Designing a nanobody against a Hymenobacter STAS/SEC14 domain

This largely helical site mixes charged, polar and greasy chemistry. Glutamates and glutamines lie among leucines and valines, so a binder has to cover nonpolar surface without burying charges or amides that lack a partner. The target is a STAS/SEC14 domain-containing protein from Hymenobacter, and the binder is a nanobody (VHH).

Target sequence: MPASPAESLAITYEAEEEVLVGRWRRNHSDPDLPEVFELLVEAALKAGHCRFWLLDLRERTWHPPTFQKWFDNLLSQQVVQVLGRPVFLACVATEQNRADIESIATQVRLRQQAQEEFYPYFFNNEGAARDWLLYHRQQEKA

Starting nanobody: QVQLVESGGGLVQAEGSLRLSCLVSGDGFIFGFLGWYRQAPGKQREFVARIFGNGSTSYADSVRGRFTISKDNSKKTLYLQMGSLQPEDTAVYYCRLLAPDIYWGQGTQVTVSS

In silico complex, binder last:
Amino acid sequence: MPASPAESLAITYEAEEEVLVGRWRRNHSDPDLPEVFELLVEAALKAGHCRFWLLDLRERTWHPPTFQKWFDNLLSQQVVQVLGRPVFLACVATEQNRADIESIATQVRLRQQAQEEFYPYFFNNEGAARDWLLYHRQQEKA
Amino acid sequence: QVQLVESGGGLVQAEGSLRLSCLVSGDGFIFGFLGWYRQAPGKQREFVARIFGNGSTSYADSVRGRFTISKDNSKKTLYLQMGSLQPEDTAVYYCRLLAPDIYWGQGTQVTVSS
Repeated sequence: MPASPAESLAITYEAEEEVLVGRWRRNHSDPDLPEVFELLVEAALKAGHCRFWLLDLRERTWHPPTFQKWFDNLLSQQVVQVLGRPVFLACVATEQNRADIESIATQVRLRQQAQEEFYPYFFNNEGAARDWLLYHRQQEKA
Repeated sequence: QVQLVESGGGLVQAEGSLRLSCLVSGDGFIFGFLGWYRQAPGKQREFVARIFGNGSTSYADSVRGRFTISKDNSKKTLYLQMGSLQPEDTAVYYCRLLAPDIYWGQGTQVTVSS
């Protein structure tokens, strides 16, 4: 029986750092990735339109064709048009999956340059991901 | 301002069909996240179906194969075609839009008699 999105993905908003955190739990089913974006957008809206996301993908089952659908142009447009521009997406992945995920994210960024500003970027540890989000938040205050 | 108005509910016999509509006025229909939810008496509101900007759809397990979500961008209308209805589908059905804010319609009652 497939798990519901809420059972496979823990979403929290860290108000002091202004970061929306999504963590996949270890299980054998994985929710549809566009459905995950809708859950994150809902949480971001409730948190005052949070545009700084940390996604911990280390325990997620990796399926490259499904992951590519996250970042088709129309879906990415929906996220930024609902929340505002840009949306920073720091993804934490295992070394085992990082190269494939990073290649897809690079292709997404190239397609989305000036229009959507949805910036998926991949890290092999959470500290680096959080530093990257902090850097960009500080640049908006300058 | 954004407003969502559901219609098409009613009383239907088991195994029957209904088509719900949700008219969206204001901005957000094209780019927003659209879906259908339902709430049976004494239960929490639950997800039924959603449709994304790329045309992909997602359904609750309890309705997969029986319900079809679709939209018409020119009419700014979201649809739910419900087939093979059962008494357990009895609920108030709501459309929801995630746009600059979270918007709900007023709901439309669907009652399935046995």

Nothing here is measured: all structures and binding effects are computational predictions. Residues are numbered sequentially along each chain, not by an antibody scheme. Each variant is made from the running best, initially the starting nanobody, and every replacement is in the binder.

1. What is the predicted effect of F33->Y on binding? Result: Strongly negative. In CDR1, F33 nestles among the target's E38, V41, Q78, V79 and V82. With tyrosine, the binder can no longer be placed reliably. The added hydroxyl probably finds neither room nor a partner in this valine-rich patch, so F33 stays.

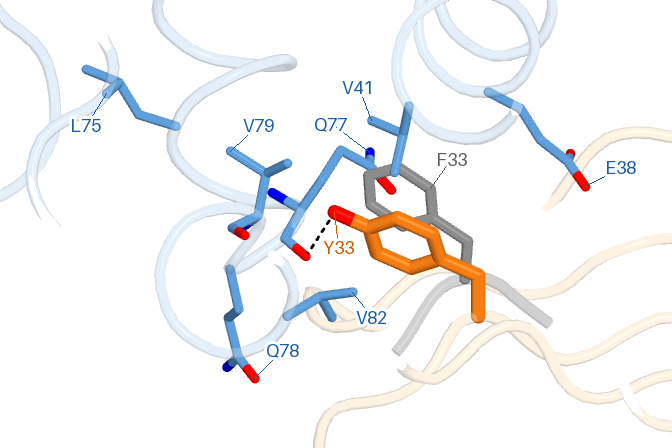
F33->Y near the target's E38, V41, Q78, V79 and V82, with the old side chain gray, the new one orange and target residues blue. Dashes in these pictures mark polar contacts in a single prediction; the text follows the consensus of the predictions, so the two can differ.

2. Which is expected to bind more strongly, G32->H or the running best? Result: The running best, by far. The backbone of G32 in CDR1 hydrogen-bonds to the target's Q78, whereas the histidine variant has no dependable binding geometry. Such a close backbone approach may leave no space for a side chain.

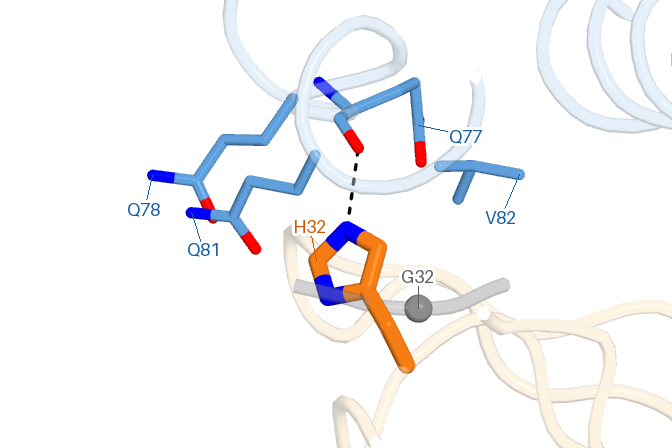
G32->H beside the target's Q77, Q78, Q81 and V82.

3. How does P100->V affect modelled binding strength? Result: It increases, and V100 is carried forward. Both residues at this CDR3 position make a backbone hydrogen bond to the target's H49. Elsewhere, binder F52 loses contact with target L75, and binder N54 loses its hydrogen bond to target D72. The contacts do not explain the gain, though removing the proline ring may let the loop settle more comfortably.

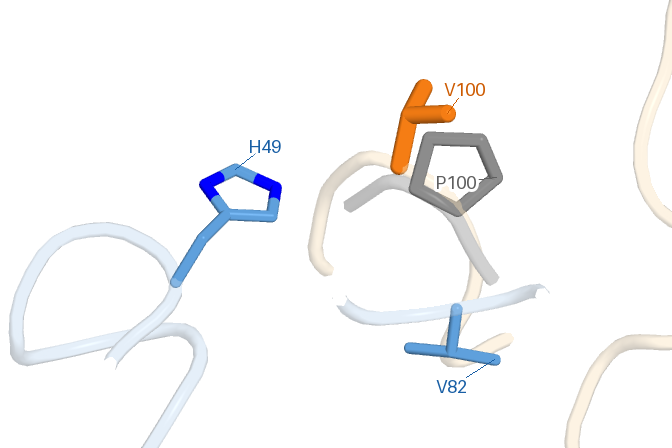
P100->V with the target's H49 and V82.

4. How does F33->L compare with the running best in predicted affinity? Result: It falls far short. F33 lies against the target's E38, V41, Q78 and V82, and leucine leaves the complex without a trustworthy arrangement. Taken with the tyrosine result, this suggests that the patch needs the size and flat shape of a plain phenyl ring, beyond simple hydrophobicity.

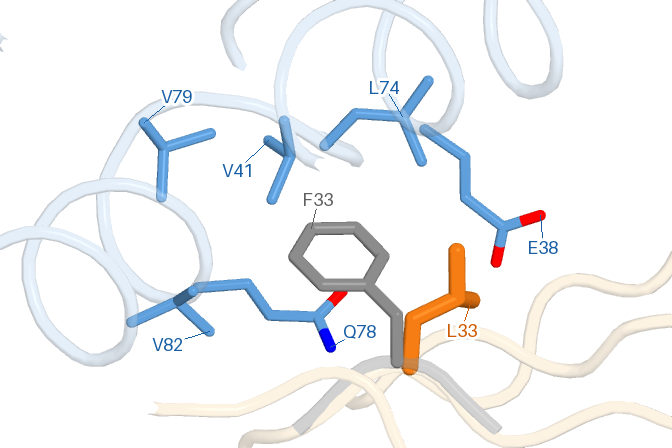
F33->L, laid onto the earlier design's pose, near the target's E38, V41, Q78 and V82.

5. What is the computed effect of S56->E on binding? Result: Neutral. S56 in CDR2 has no lasting contact with the target, and glutamate only grazes the target's P34 and N73. A side chain at the rim probably stays mostly in water, where its charge matters little. S56 is retained.

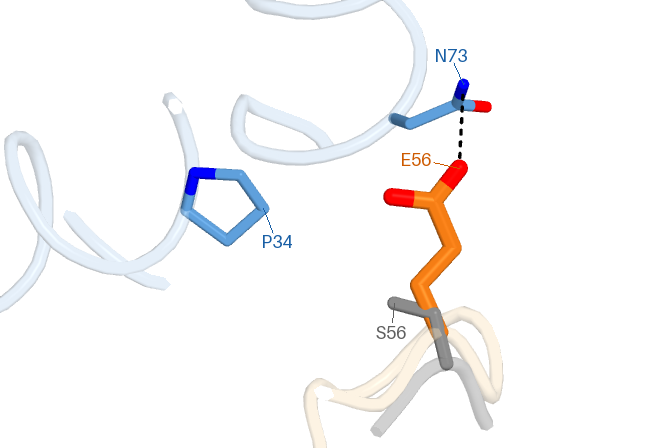
S56->E beside the target's P34 and N73.

6. Which ranks higher for predicted binding, F33->K or the running best? Result: The running best, by a wide margin. Although the target's E38 is close, lysine yields no credible complex. It would remove the ring and bring a charge next to the target's V41 and V82, a cost that pairing with the glutamate seems unable to repay.

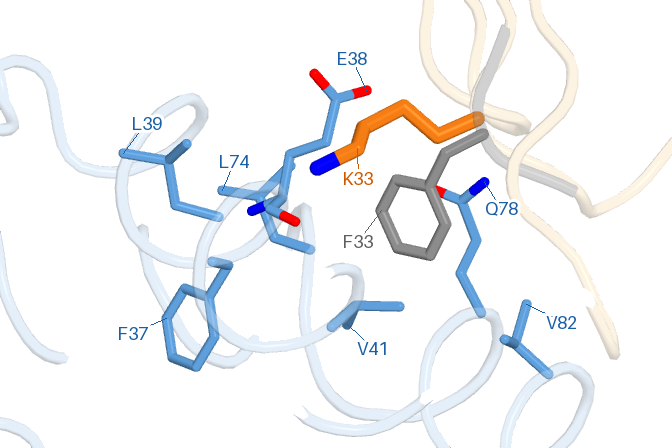
F33->K, laid onto the earlier design's pose, among target residues including E38, V41, Q78 and V82.

7. What impact is R96->N expected to have on binding strength? Result: It drops sharply. R96 in CDR3 forms salt bridges with the target's E38 and E42, and with asparagine the binder's position becomes uncertain. A short, neutral amide presumably lacks both the reach and the charge to span these carboxylates.

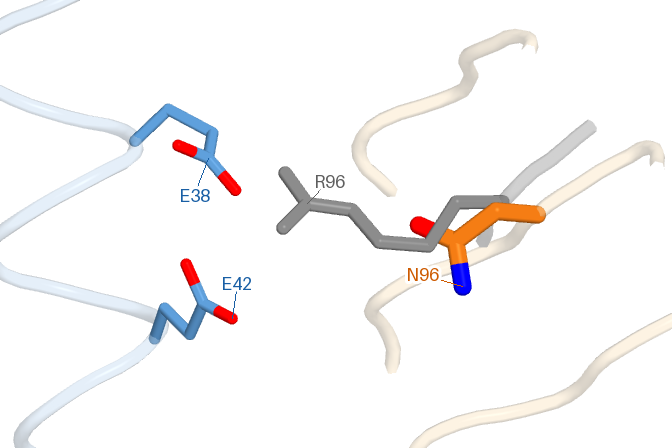
R96->N facing the target's E38 and E42.

8. How does the modelled affinity of S58->W compare with that of the running best? Result: It is much lower. S58, on the CDR2 side, only brushes the target's D32 and E35. Tryptophan rests against target P34, while binder F33 gains contact with target F37 and binder F47 with target E35. These additions do not account for the loss. The bulky ring may nudge the binder into a poorer fit.

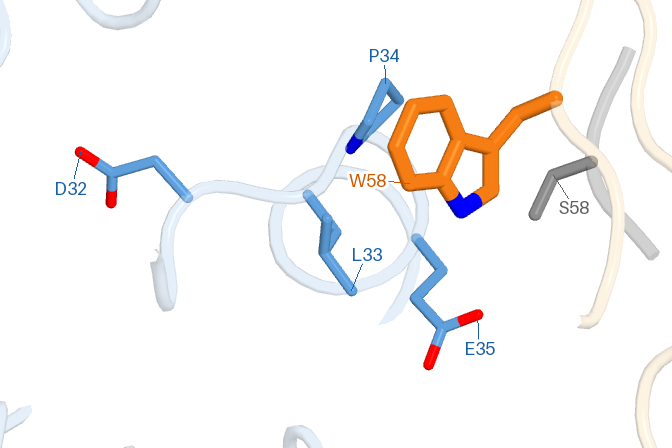
S58->W near the target's D32, L33, P34 and E35.

9. What is the predicted effect of R50->Y + R96->M on binding? Result: Strongly negative. R50 in CDR2 lies along the target's E35 and E38 and pairs with their charges, while R96 pairs with target E38 and E42. With both arginines gone, no reliable complex emerges, plausibly because the acidic stripe has lost its counter-charges. Since replacing R96 alone is already very costly in variant 7, the share due to R50 is unknown.

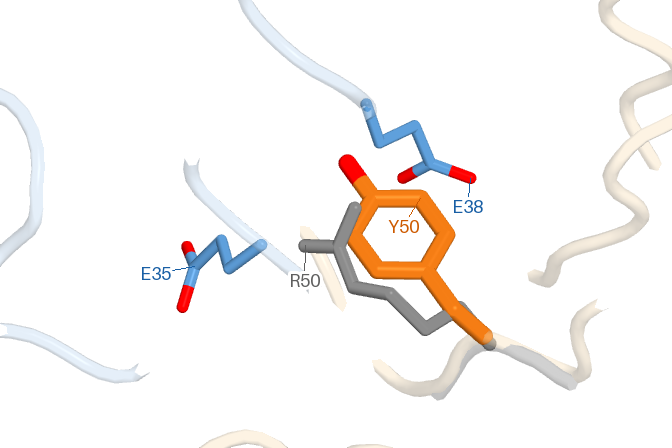
R50->Y, laid onto the earlier design's pose, with the target's E35 and E38.

10. Which is predicted to bind more strongly, G53->A or the running best? Result: The variant, which becomes the running best with V100 and A53. This CDR2 position keeps its backbone hydrogen bond to the target's Q78 and now also presses against that residue. Binder F31 gains contact with Q78 too, while losing target V82. The methyl group probably fills a small gap and may also steady the loop.

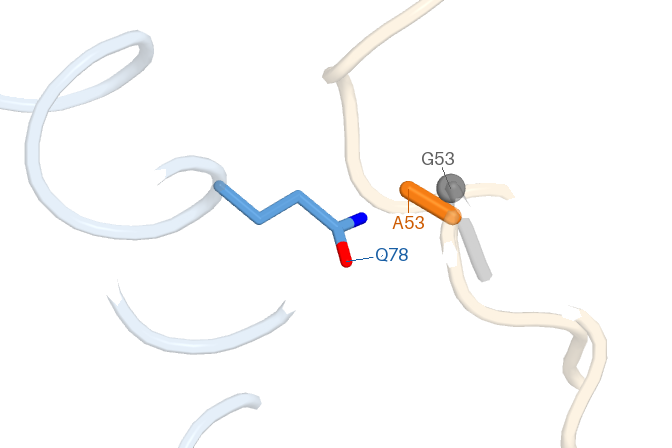
G53->A beside the target's Q78.

11. What does F52->Y do to computed binding strength? Result: It decreases. F52 in CDR2 touches the target's P34, E38 and L75. Tyrosine keeps P34 and L75, gives up E38, and hydrogen-bonds to the target backbone at P34 and E35. Binder N54 also regains its bond to target D72. The new bonds may not repay the cost of stripping water from the hydroxyl and shifting the ring.

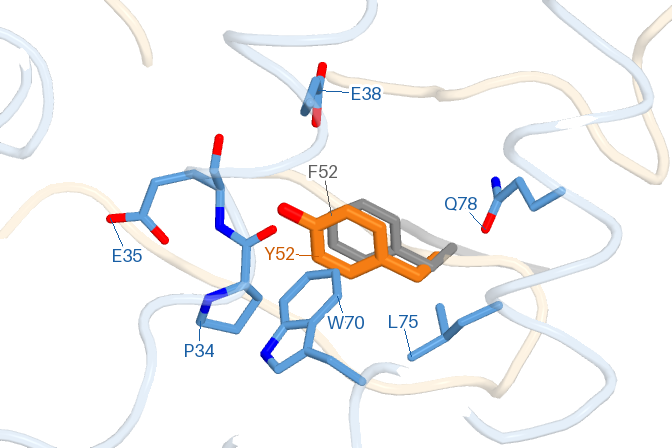
F52->Y among target residues including P34, E35, E38 and L75.

12. How does G32->K + T57->S compare with the running best in expected affinity? Result: It falls well short. G32 supplies a backbone hydrogen bond to the target's Q78, while T57 in CDR2 makes no consistent contact. The variant has no convincing placement. Crowding by lysine is the likelier cause given variant 2, but the replacements are not tested separately.

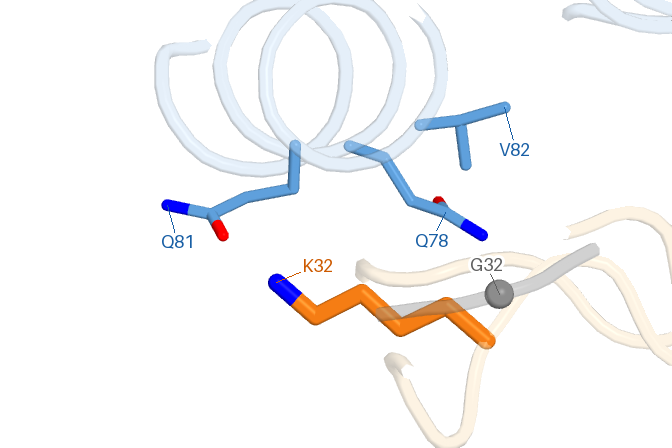
G32->K, laid onto the earlier design's pose, near the target's Q78, Q81 and V82.

13. What is the modelled effect of N54->E on binding? Result: Neutral. N54 in CDR2 leans on the target's L74 and L75, and glutamate keeps only L74. The position seems exposed enough to accept a charge, but with no clear gain, N54 stays.

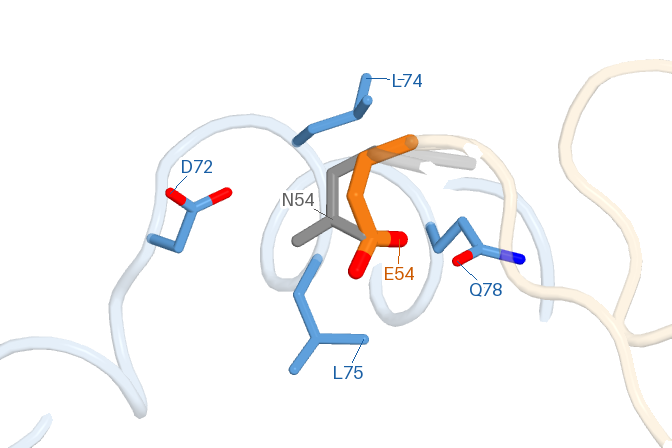
N54->E near the target's D72, L74, L75 and Q78.

14. Which is expected to bind more strongly, A53->Q + D101->V or the running best? Result: The running best. Like alanine, Q53 lies against the target's Q78 and keeps the backbone hydrogen bond, but binder F31 loses its packing with Q78. In CDR3, the faint contact of D101 with target L45 disappears with valine. Glutamine may be too large for the space that suits a methyl, though either replacement could be responsible.

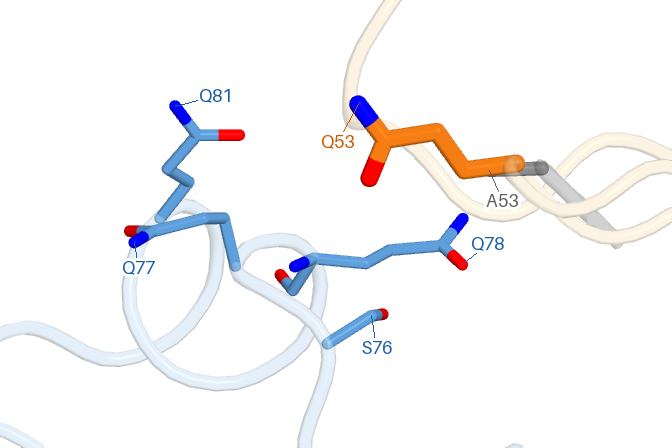
A53->Q beside the target's S76, Q77, Q78 and Q81.

15. How does L98->F affect predicted binding strength? Result: It decreases steeply. L98 in CDR3 fits against the target's E42 and L45, whereas phenylalanine leaves the binding geometry unresolved. Both side chains are hydrophobic, so shape is the likely problem: a larger, rigid ring may not fit against the helix here.

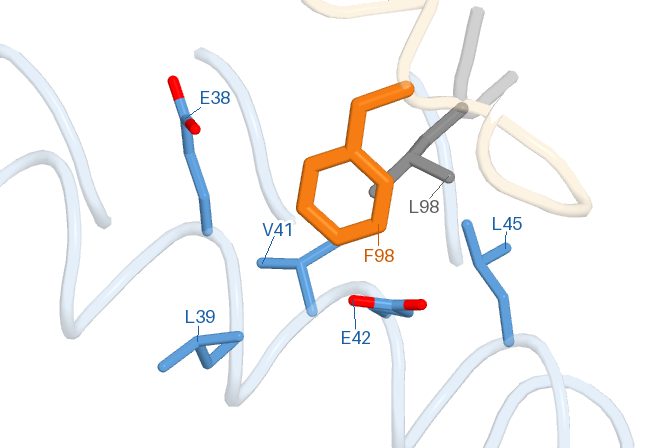
L98->F near the target's E38, V41, E42 and L45.

16. How does V100->R + D101->G compare with the running best in computed affinity? Result: It comes out ahead, so the running best now carries A53, R100 and G101. R100 keeps the backbone hydrogen bond to the target's H49, and G101, like the aspartate, only skims target L45. These unchanged contacts offer no explanation. A more positive CDR3 may suit the acidic site, or glycine may relax the loop, but neither replacement can be credited alone.

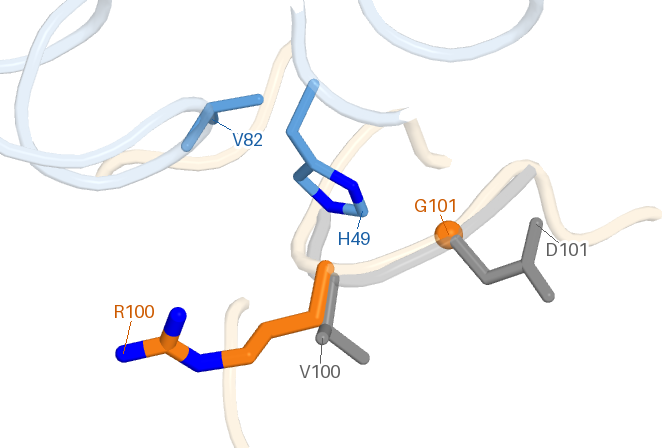
V100->R + D101->G with the target's H49 and V82.

17. What is the predicted effect of G32->T on binding? Result: Strongly negative. The backbone hydrogen bond from G32 to the target's Q78 disappears, and threonine makes only glancing contact with Q77 and Q78. Binder F31 loses its own backbone bond to Q78 and its packing with both glutamines. New contacts, from binder I30, F33 and F52 to target Q81, Q77 and E38 respectively, do not compensate. As with histidine and lysine, a side chain here appears to dislodge CDR1.

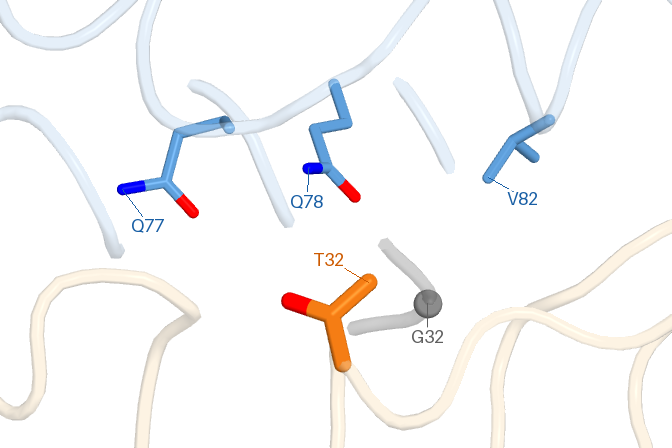
G32->T beside the target's Q77, Q78 and V82.

The best design overall is variant 16, which differs from the start by G53->A + P100->R + D101->G. It is predicted to bind far better than the starting nanobody, and its interface is modelled with confidence.

Final nanobody: QVQLVESGGGLVQAEGSLRLSCLVSGDGFIFGFLGWYRQAPGKQREFVARIFANGSTSYADSVRGRFTISKDNSKKTLYLQMGSLQPEDTAVYYCRLLARGIYWGQGTQVTVSS

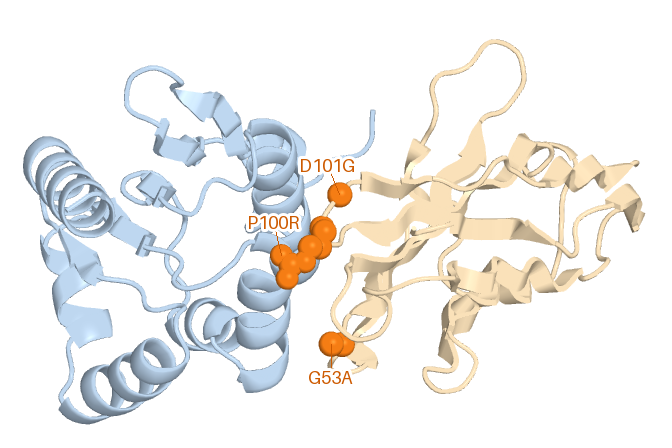
The whole final complex, with the target pale blue, the binder pale orange and the side chains that differ from the start as orange spheres.

The predictions favor a binder that meets the target's E35, E38 and E42 with long, positive side chains. Binder R50 and R96 do this, with the clearer evidence for R96, and framework Y37 adds a hydrogen bond to E38. They also favor a close backbone approach to target Q78 from binder positions 31, 32 and 53, with glycine at 32 and alanine at 53.

On the nonpolar surfaces, the preferred binder residues are phenylalanine at 33 against target V41 and V82, phenylalanine at 52 against target P34 and L75, and leucine at 98 against target L45, which binder I102 also covers. Binder position 100 bonds to target H49 through its backbone and does best as arginine together with G101. Binder positions 54 and 56 each accept glutamate without benefit.

The models argue against a side chain at binder position 32, a hydroxyl on the ring at 33 or 52, leucine or lysine at 33, loss of the arginine at 96, and a bulky ring at 58 or 98. Extra contacts alone do not ensure better predicted binding, and the changes this site rewards leave its central interactions in place.